Interviewer: The binder covers a patch made mostly of two neighbouring helices on the target, with a few loop residues around them. The target is a DNA-binding response regulator from unclassified Elusimicrobiota, and the binder is a 75-residue minibinder. Here are the two starting sequences.
Target: MGNTILIAEDDKLARKTLTQYFEAAGFKVYSADTCKDTVRLACLHLPDCFLFDYHLADDTIVPACLFIRSHDQLRNAPIVILSGDPKQAAHSYNACQADVFLEKGGYYPEILAAVKRQLRRVEQQNGNVKPSDITLDGRTMRILKNGLPMVCLSPEQFRLFSVLFERKPDFVTEDEIGAYVFQDLPREKREAIASLIYRLRQNLGPQHARRIKCKKGLGWVYVQPRLRAKDRAV
Starting binder: MKSKKLEKAMAKFFKKASRKIQKEFKGKISNEAMAEFGALLYDIFQAAKKNPKLYKKRKKELKEFFKKLKKLKKK

Predicted starting complex, target first:
């Protein structure tokens, strides 16, 4: 991928390590250690996506997120926020309108995968797929619609939705779902995946429930709605 | 609560300012000028948190920035 990313992180070692990791993955990386420099570089380079630590040396990242969402050329770019503070996580979704919120100190391949999935979402928007109205909040087990709480799920329901949503547009087998959703629970105590899907669908409501589909032999998938032909970019 | 009110006001301001620069200059803006614009918007947000006198000063600097751009556009 020839995408550009702006990384905001005030810890010099973490910033260097993230930069090297994303460069090795094929990104052109810009980095900043202050919120002011983050806004400045966002204006200058118009990056394809953003990976932000919530706390920086001079400020929280909130001013930069507000700027990005207010800028016509940047407002749809993915924002992934890293935070170690549950209270700030809730504030971050209200103020930042972030697409993904991950725990600070997380596994770098997981962070990269989240960024790539969000870039694929935006590419699908340009390729006749509607932008996602959904954001996941793993700290509160909430699904957000356009930044506002839509539904609070049980831990198992949240993990089920998360694996389907993060793996889109790929099918996820029931074995993979079971391993992720039930973790350490013995197999004889595990609920059938179809039953858990049924209850998840009831909580999501009909608009989002119909996006979860199955195919015998392949498993389950979250399907992002497509743009109508008249609204497609050529 | 008060932070949310400020954030909403500043989001509206950022949107208006960003649209003004795009509409009036339509991609004829240097990289240095775009970086200065971003820095000015950040300074305005910080001034709005602190006090009205500083906020008014920073907004005046943005107006002067736009005046400079208009002079350069005519050349």
């Amino acid at each position: 991928m020839g995408n550009t990313i702006l990384i905001a992180e005030d810890d010099k070692l973490a910033r260097k390590t993230l930069t090297q990791y994303f460069e090795a993955a094929g990104f052109k990386v810009y980095s900043a250690d202050t919120c002011k420099d983050t806004v400045r570089l966002a204006c200058l380079h118009l990056p394809d996506c953003f990976l932000f630590d919530y706390h920086l040396a001079d400020d929280t990242i909130v001013p930069a997120c507000l700027f990005i969402r207010s800028h016509d050329q940047l407002r749809n770019a993915p924002i992934v926020i890293l935070s170690g503070d549950p209270k700030q996580a809730a504030h971050s979704y209200n103020a930042c309108q972030a697409d993904v919120f991950l725990e600070k100190g997380g596994y770098y391949p997981e962070i990269l995968a989240a960024v790539k999935r969000q870039l694929r979402r935006v590419e699908q928007q340009n390729g006749n797929v509607k932008p996602s109205d959904i954001t996941l909040d793993g700290r509160t087990m909430r699904i957000l619609k356009n930044g506002l709480p839509m539904v609070c799920l049980s831990p198992e329901q949240f993990r089920l939705f998360s694996v389907l949503f993060e793996r889109k547009p790929d099918f996820v087998t029931e074995d993979e779902i079971g391993a992720y959703v039930f973790q350490d629970l013995p197999r004889e105590k595990r609920e059938a995946i179809a039953s858990l899907i049924y209850r998840l669908r009831q909580n999501l409501g009909p608009q989002h429930a119909r996006r979860i589909k199955c195919k015998k032999g392949l498993g389950w998938v979250y399907v992002q709605p497509r743009l109508r032909a008249k609204d497609r970019a050529v | 609560m008060k932070s949310k009110k400020l954030e909403k006001a500043m989001a509206k301001f950022f949107k208006k300012a960003s649209r003004k620069i795009q509409k009036e200059f339509k991609g004829k803006i240097s990289n240095e000028a775009m970086a200065e614009f971003g820095a000015l918007l950040y300074d305005i947000f910080q001034a709005a948190k602190k006090n009205p006198k500083l906020y008014k000063k920073r907004k005046k600097e943005l107006k002067e920035f736009f005046k400079k751009l208009k002079k350069l556009k005519k050349k």
What does that patch look like, chemically?

Designer: Greasy in the middle, charged at the edges. On the target, V62, P63, L66 and F67 form one oily stretch, and C43 and L44 add another. Around them sit basic K36 and R40, acidic D58, D59 and D72, and polar S70 and H71. The binder lays two helices across this. Helix 1 brings F14 to L66 and F67, and R19 to D72. Helix 2 brings Y42 and F45 to P63, D43 to K36, and K49 to D59. All of this is computed, poses and verdicts alike: a model judges how convincing each interface looks, and nobody has measured binding.

Interviewer: The first round joins two edits, A17D + G38A. Should I expect them to leave binding intact, or change it?

Designer: A17, on helix 1, has no steady contact with the target, and G38, on helix 2, only grazes the target's V39 and C43. The prediction is a change, much for the worse, so the starting design remains the running best. D17 still touches nothing, while A38 now rests against V39, C43 and F67. Nearby, M34 loses C43. The extra contact at 38 evidently doesn't rescue the pair, but with two edits together I can't say which one does the harm.

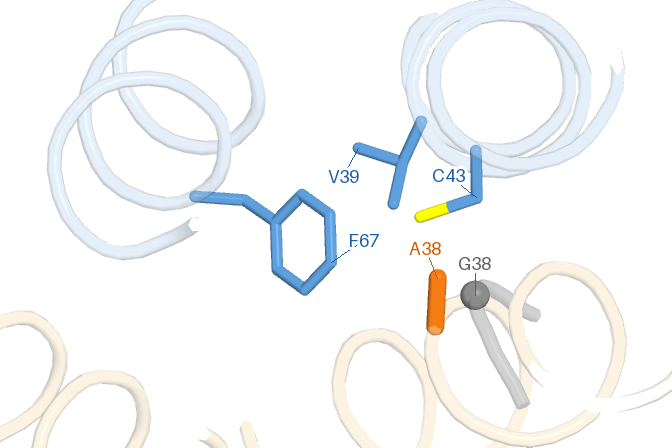
Close-up of G38A, with the old side chain in gray, the new one in orange and the target's V39, C43 and F67 in blue. Each close-up shows one of several predicted models, with close polar atoms joined by dashes; the text follows the consensus of the predictions, so the two can differ.

Interviewer: Next is F37M, on helix 2. How does it compare with the running best?

Designer: F37 lightly touches the target's C43 and F67. The edit probably underperforms the running best, so F37 stays. M37 holds no steady contact with the target at all. My inference is that methionine, which has no aromatic ring, is a poorer partner for F67.

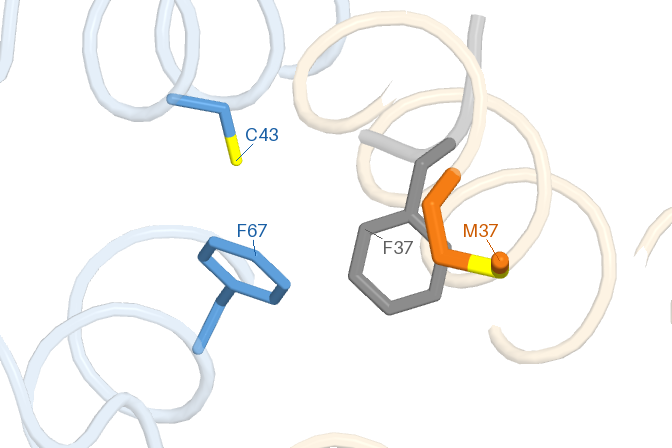
Close-up of F37M beside the target's C43 and F67.

Interviewer: G38M puts a long side chain where there was none. Is the variant worse at binding than the running best?

Designer: The glycine just brushes V39 and C43. Yes, worse, by the model's estimate, and the edit is dropped. M38 does reach F67, and A35 picks up C43 and L44, but F14 on helix 1 loses its contact with L66. A likely reason is size: a bulky side chain at 38 may crowd a place where the helix sits close to the target.

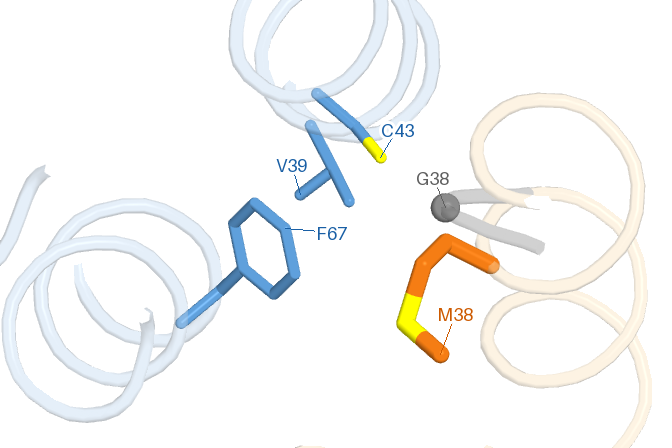
Close-up of G38M, with the target's V39, C43 and F67.

Interviewer: Back to position 37, this time F37L. Does it render the binder less effective?

Designer: The phenylalanine there has the same light contact with C43 and F67 as before. Less effective, and by a wide margin, is the prediction; F37 stays again. The model can't settle on a believable placement for this variant, so there are no new contacts to read. Leucine is greasy but not aromatic, which again suggests that the ring matters here.

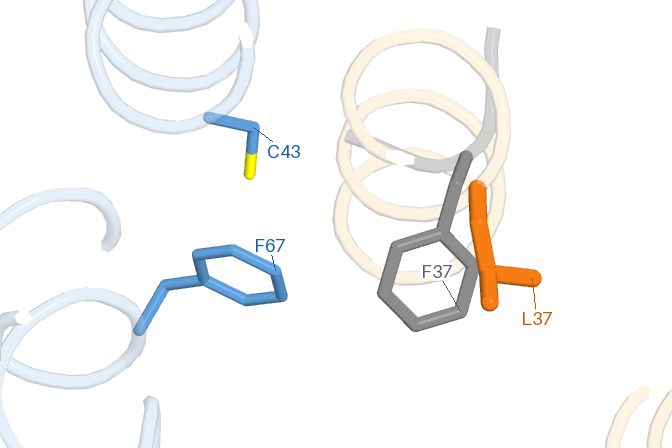
Close-up of F37L beside the target's C43 and F67.

Interviewer: S18K, on helix 1, swaps a small polar residue for a long charged one. Does binding stay intact, or change?

Designer: S18 sits against the target's H71. Binding is expected to change, sharply for the worse, and the serine is kept. Here too the model finds no placement it trusts, so the loss can't be traced to a particular contact. Size is the plain suspect: lysine is much longer than serine, and helix 1 runs close to the target at this point.

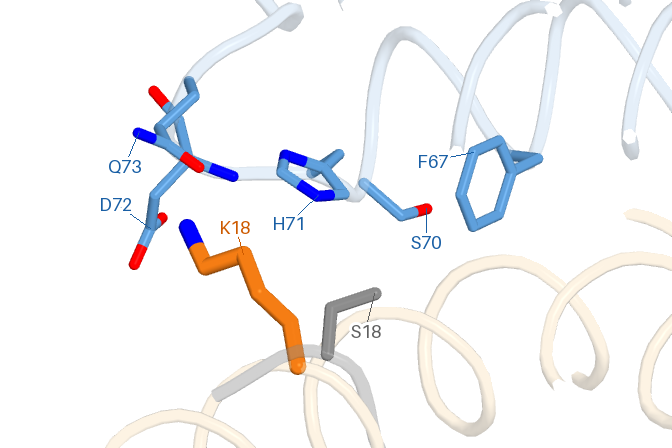
S18K laid onto the earlier design's pose, near the target's F67, S70, H71, D72 and Q73.

Interviewer: E7M, also on helix 1, trades a charge for a greasy side chain. How does it rate against the running best?

Designer: E7 lies against V62 and L66, two greasy target residues. The edit probably outperforms the running best by a large margin, so M7 is carried forward. M7 itself touches V62, L66 and A95 only lightly. Elsewhere, S18 gains a hydrogen bond to S70, Q22 reaches D72 and A35 reaches L44. Removing a charge from greasy surroundings may help, though such light contacts make that a tentative explanation.

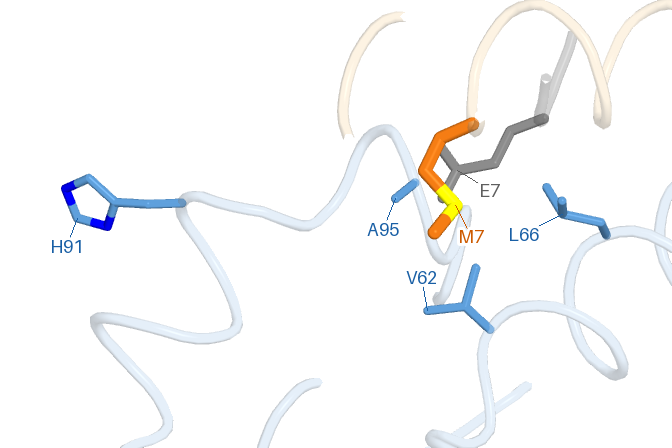
Close-up of E7M, with the target's V62, L66, H91 and A95.

Interviewer: S3E is near the start of helix 1. Is this variant worse than the running best?

Designer: S3 has no steady contact with the target. No, it's predicted to be better, so E3 joins M7 in the running best. Yet E3 touches nothing on the target either, and no other contact changes. The contacts don't explain this gain.

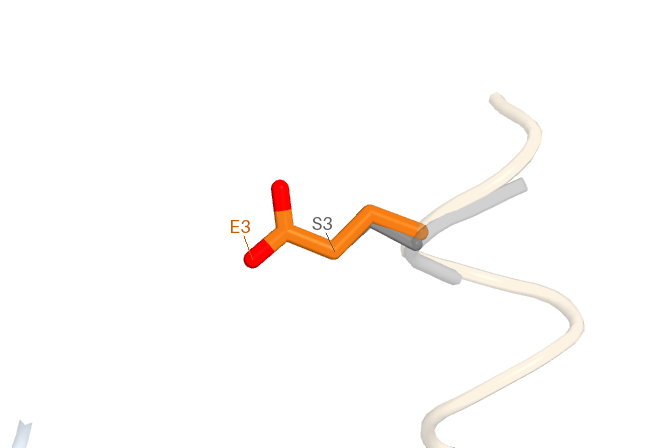
Close-up of S3E, where no target residue lies close enough to be drawn.

Interviewer: K28L is in the loop between the helices. Does it make the binder less effective?

Designer: K28 doesn't touch the target. The model expects the two to be equally effective, and the running best keeps its lysine. L28 makes no contact either, which fits a position that faces away from the interface.

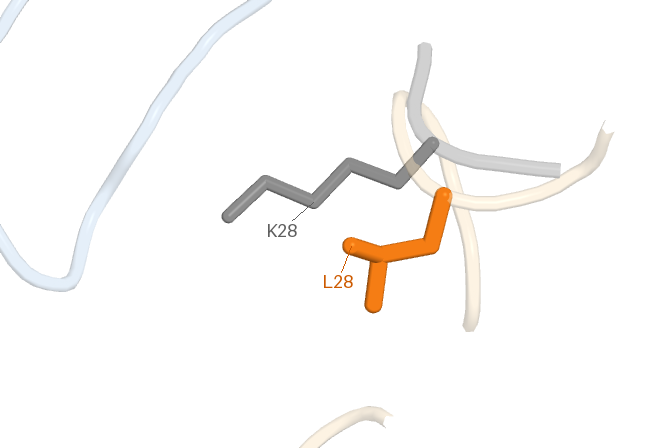
Close-up of K28L, with the old binder laid onto the new pose and no target residue close enough to be drawn.

Interviewer: K4Q removes a positive charge near the start of helix 1. Intact, or changed?

Designer: K4 has no steady contact with the target. Binding is predicted to stay intact, and K4 is retained. Q4 makes no steady contact either, so the loss of charge has nothing obvious to act on.

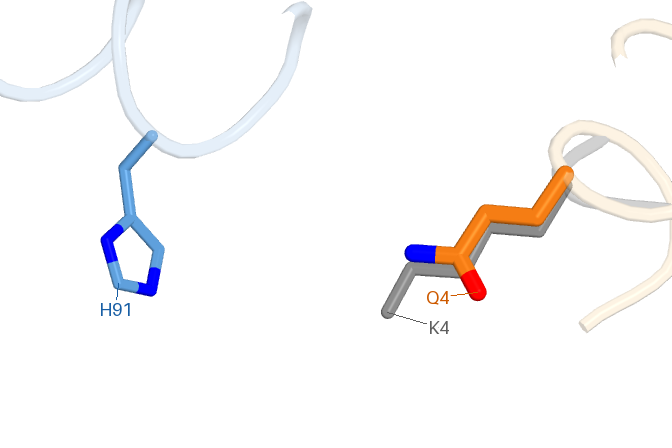
Close-up of K4Q, with the target's H91.

Interviewer: N31M, at the start of helix 2, faces some greasy target residues. How does it compare?

Designer: N31 skims C43, L44 and L46. The edit probably underperforms the running best, so the asparagine stays. M31 does settle against L44, but the whole pose shifts. S18 and Q22 both lose their hydrogen bonds to S70, while A11's backbone gains one there. Perhaps one greasy contact is too little to pay for the polar ones lost around S70.

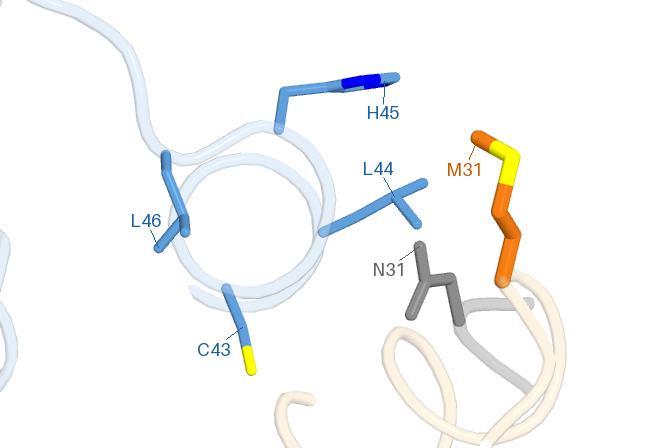
Close-up of N31M, with the target's C43, L44, H45 and L46.

Interviewer: Two edits come together now, Q22Y + A35M, one on each helix. Is the pair worse than the running best?

Designer: Q22's side chain hydrogen-bonds to the backbone of S70 and D72, and A35 rests against R40 and L44. No, the two designs are predicted to be comparable, so neither edit is adopted. Y22 now hydrogen-bonds to the backbone of C43 and lies against H71, while M35 keeps R40 and L44. The pose shifts, S18 loses S70, and R19 gains contact with D72. Losses and gains may roughly cancel, but the pair can't tell us what either edit does alone.

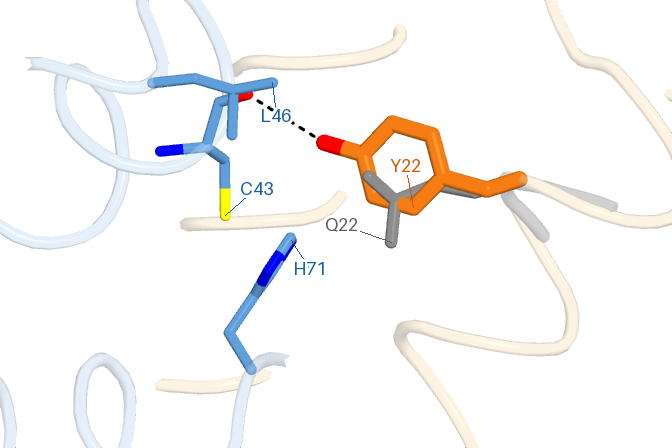
Close-up of Q22Y, with the old binder laid onto the new pose and the target's C43, L46 and H71.

Interviewer: A39S is a small change on helix 2. Does it cost the binder any effectiveness?

Designer: A39 only skirts K36 and V39. The prediction is no cost and no gain, so A39 remains. S39 skirts the same two residues. Serine is nearly the size of alanine, so it probably offers K36 and V39 little that is new.

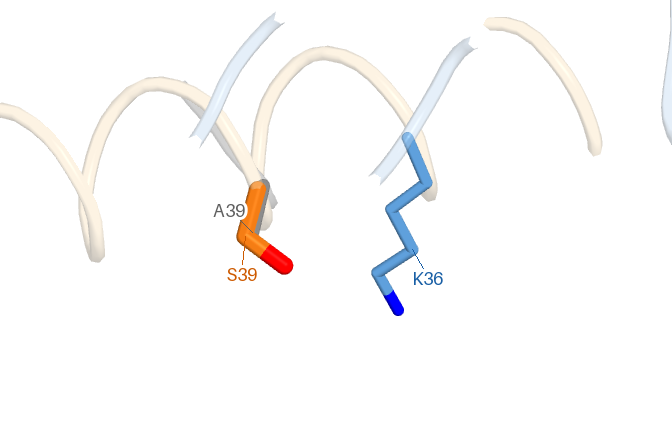
Close-up of A39S beside the target's K36.

Interviewer: M34L exchanges one greasy residue for another on helix 2. Should binding hold, or change?

Designer: M34 reaches C43, F67 and H71 together. A change for the worse is predicted, and M34 stays. L34 touches L44 instead, and the pose shifts, again taking away the S18 and Q22 hydrogen bonds to S70. Leucine is shorter than methionine, so it may not span the same three residues.

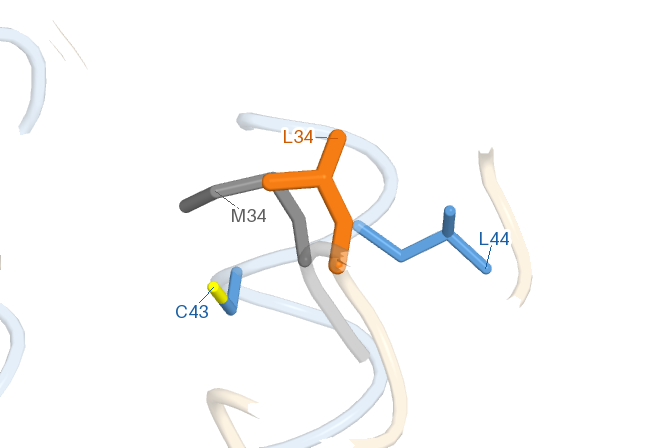
Close-up of M34L, with the old binder laid onto the new pose and the target's C43 and L44.

Interviewer: N31Q keeps position 31 polar but makes it longer. How does it fare against the running best?

Designer: N31 has its usual slight contact with C43, L44 and L46. This edit probably underperforms too, so N31 is kept. Q31 rests against L44, the pose shifts, and S18 and Q22 lose S70 once more. Methionine and glutamine differ in polarity but are both longer than asparagine, so length looks like the likelier problem.

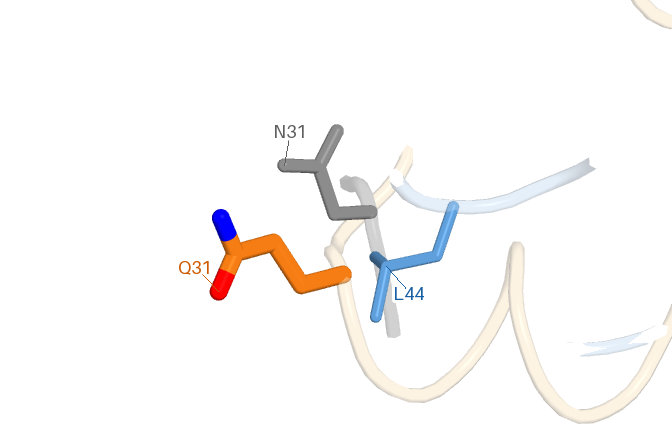
Close-up of N31Q, with the old binder laid onto the new pose and the target's L44.

Interviewer: The next round pairs K4L + A11V, both on helix 1. Is the result worse than the running best?

Designer: K4 touches nothing on the target, and A11 lightly meets L66. Yes, much worse, according to the model, and both edits are discarded. L4 still touches nothing, and V11 presses more firmly on L66. Q22 loses its hydrogen bond to the backbone of S70. Added bulk at 11 could be to blame, but the pairing leaves that open.

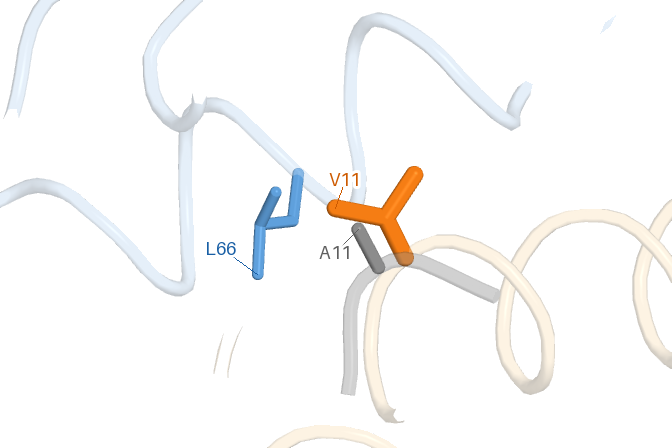
Close-up of A11V beside the target's L66.

Interviewer: A11W tests position 11 on its own, with a far bigger side chain. Does it weaken the binder?

Designer: The alanine has that same light touch on L66. The model predicts a much less effective binder, so A11 stays. W11 reaches L66, R69 and Q97, which is more contact, not less. The likely trouble is size: helix 1 seems to lie too close here for a large ring system.

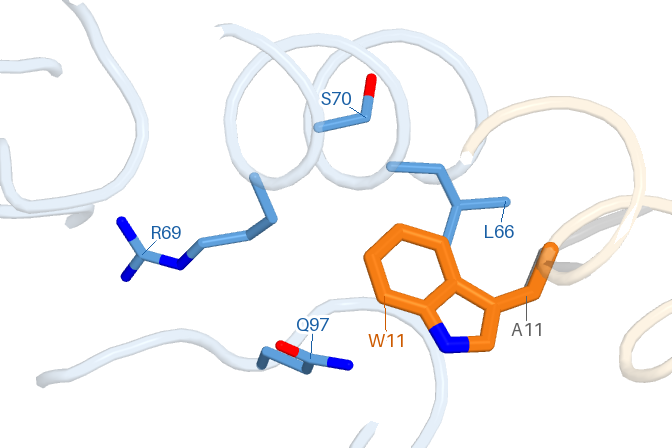
Close-up of A11W, with the target's L66, R69, S70 and Q97.

Interviewer: F37E puts a charge at position 37. Does binding stay intact, or change?

Designer: In the running best, F37 lies against the target's F67. A large change for the worse is predicted, and the phenylalanine holds its place. The model gives no trustworthy placement for E37. A charged side chain is a poor match for greasy F67, which is probably the reason.

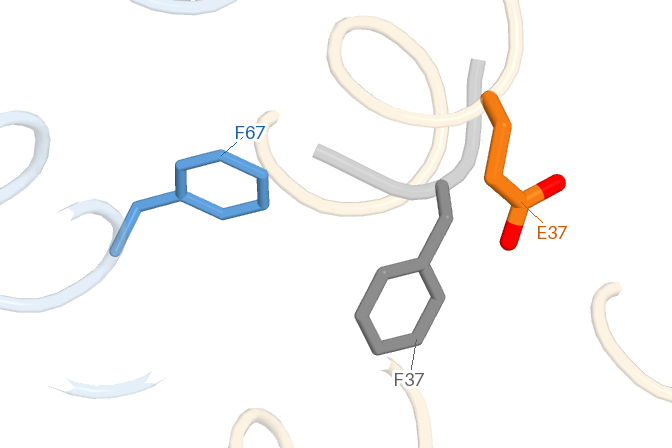
Close-up of F37E beside the target's F67.

Interviewer: M7E + A39M restores the original glutamate at 7 and lengthens 39. How does the pair compare with the running best?

Designer: M7 rests against V62, and A39 barely meets K36 and V39. The pair probably outperforms the running best, so both edits are carried forward. E7 keeps V62 and adds a hydrogen bond to H91, and M39 lies along K36 and R40. Either could contribute, since glutamate suits a polar partner and methionine has more reach than alanine, but the round doesn't separate them.

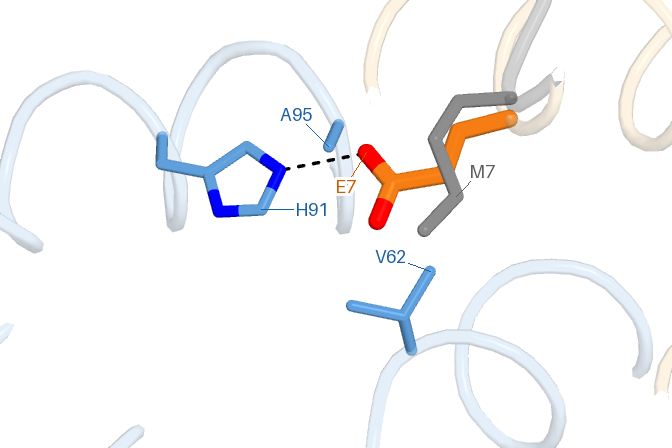
Close-up of M7E, with the target's V62, H91 and A95.

Interviewer: So where does the running best end up?

Designer: This is the overall best, predicted to be far better than the start. With E7 restored, it differs from the starting design only by S3E and A39M.
Final binder: MKEKKLEKAMAKFFKKASRKIQKEFKGKISNEAMAEFGMLLYDIFQAAKKNPKLYKKRKKELKEFFKKLKKLKKK

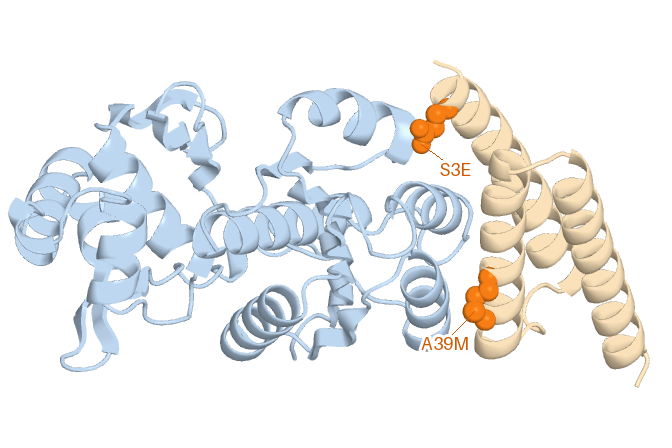
The whole final complex, with the target in pale blue, the binder in pale orange, and the side chains that differ from the start, E3 and M39, as orange spheres.

Interviewer: What does this target want from a binder, then?

Designer: The predictions favor an aromatic residue at 37 against F67: methionine, leucine and glutamate all rank lower there. They favor methionine over leucine at 34, facing C43 and H71. Where the helices run close, they favor small residues: alanine at 11, serine at 18, glycine at 38 and asparagine at 31. Every larger residue tried at those four ranks lower, though A11V and G38A were each tested only alongside another edit.

At the rim, the final model matches charge and polarity: D43 with K36, K49 with D59, Y42 with D58, and S18 and Q22 with S70. Those pairings are mostly untested, but several lower-ranked variants lose the S70 bonds. Position 7 is unsettled, since methionine helped in one setting and glutamate returned in a better design alongside M39. M39 itself is promising but never isolated, and E3 helps without a visible reason.

What to avoid is judging an edit by its own new contacts. A11W, N31M and G38M all gain some, and all are predicted to bind less well.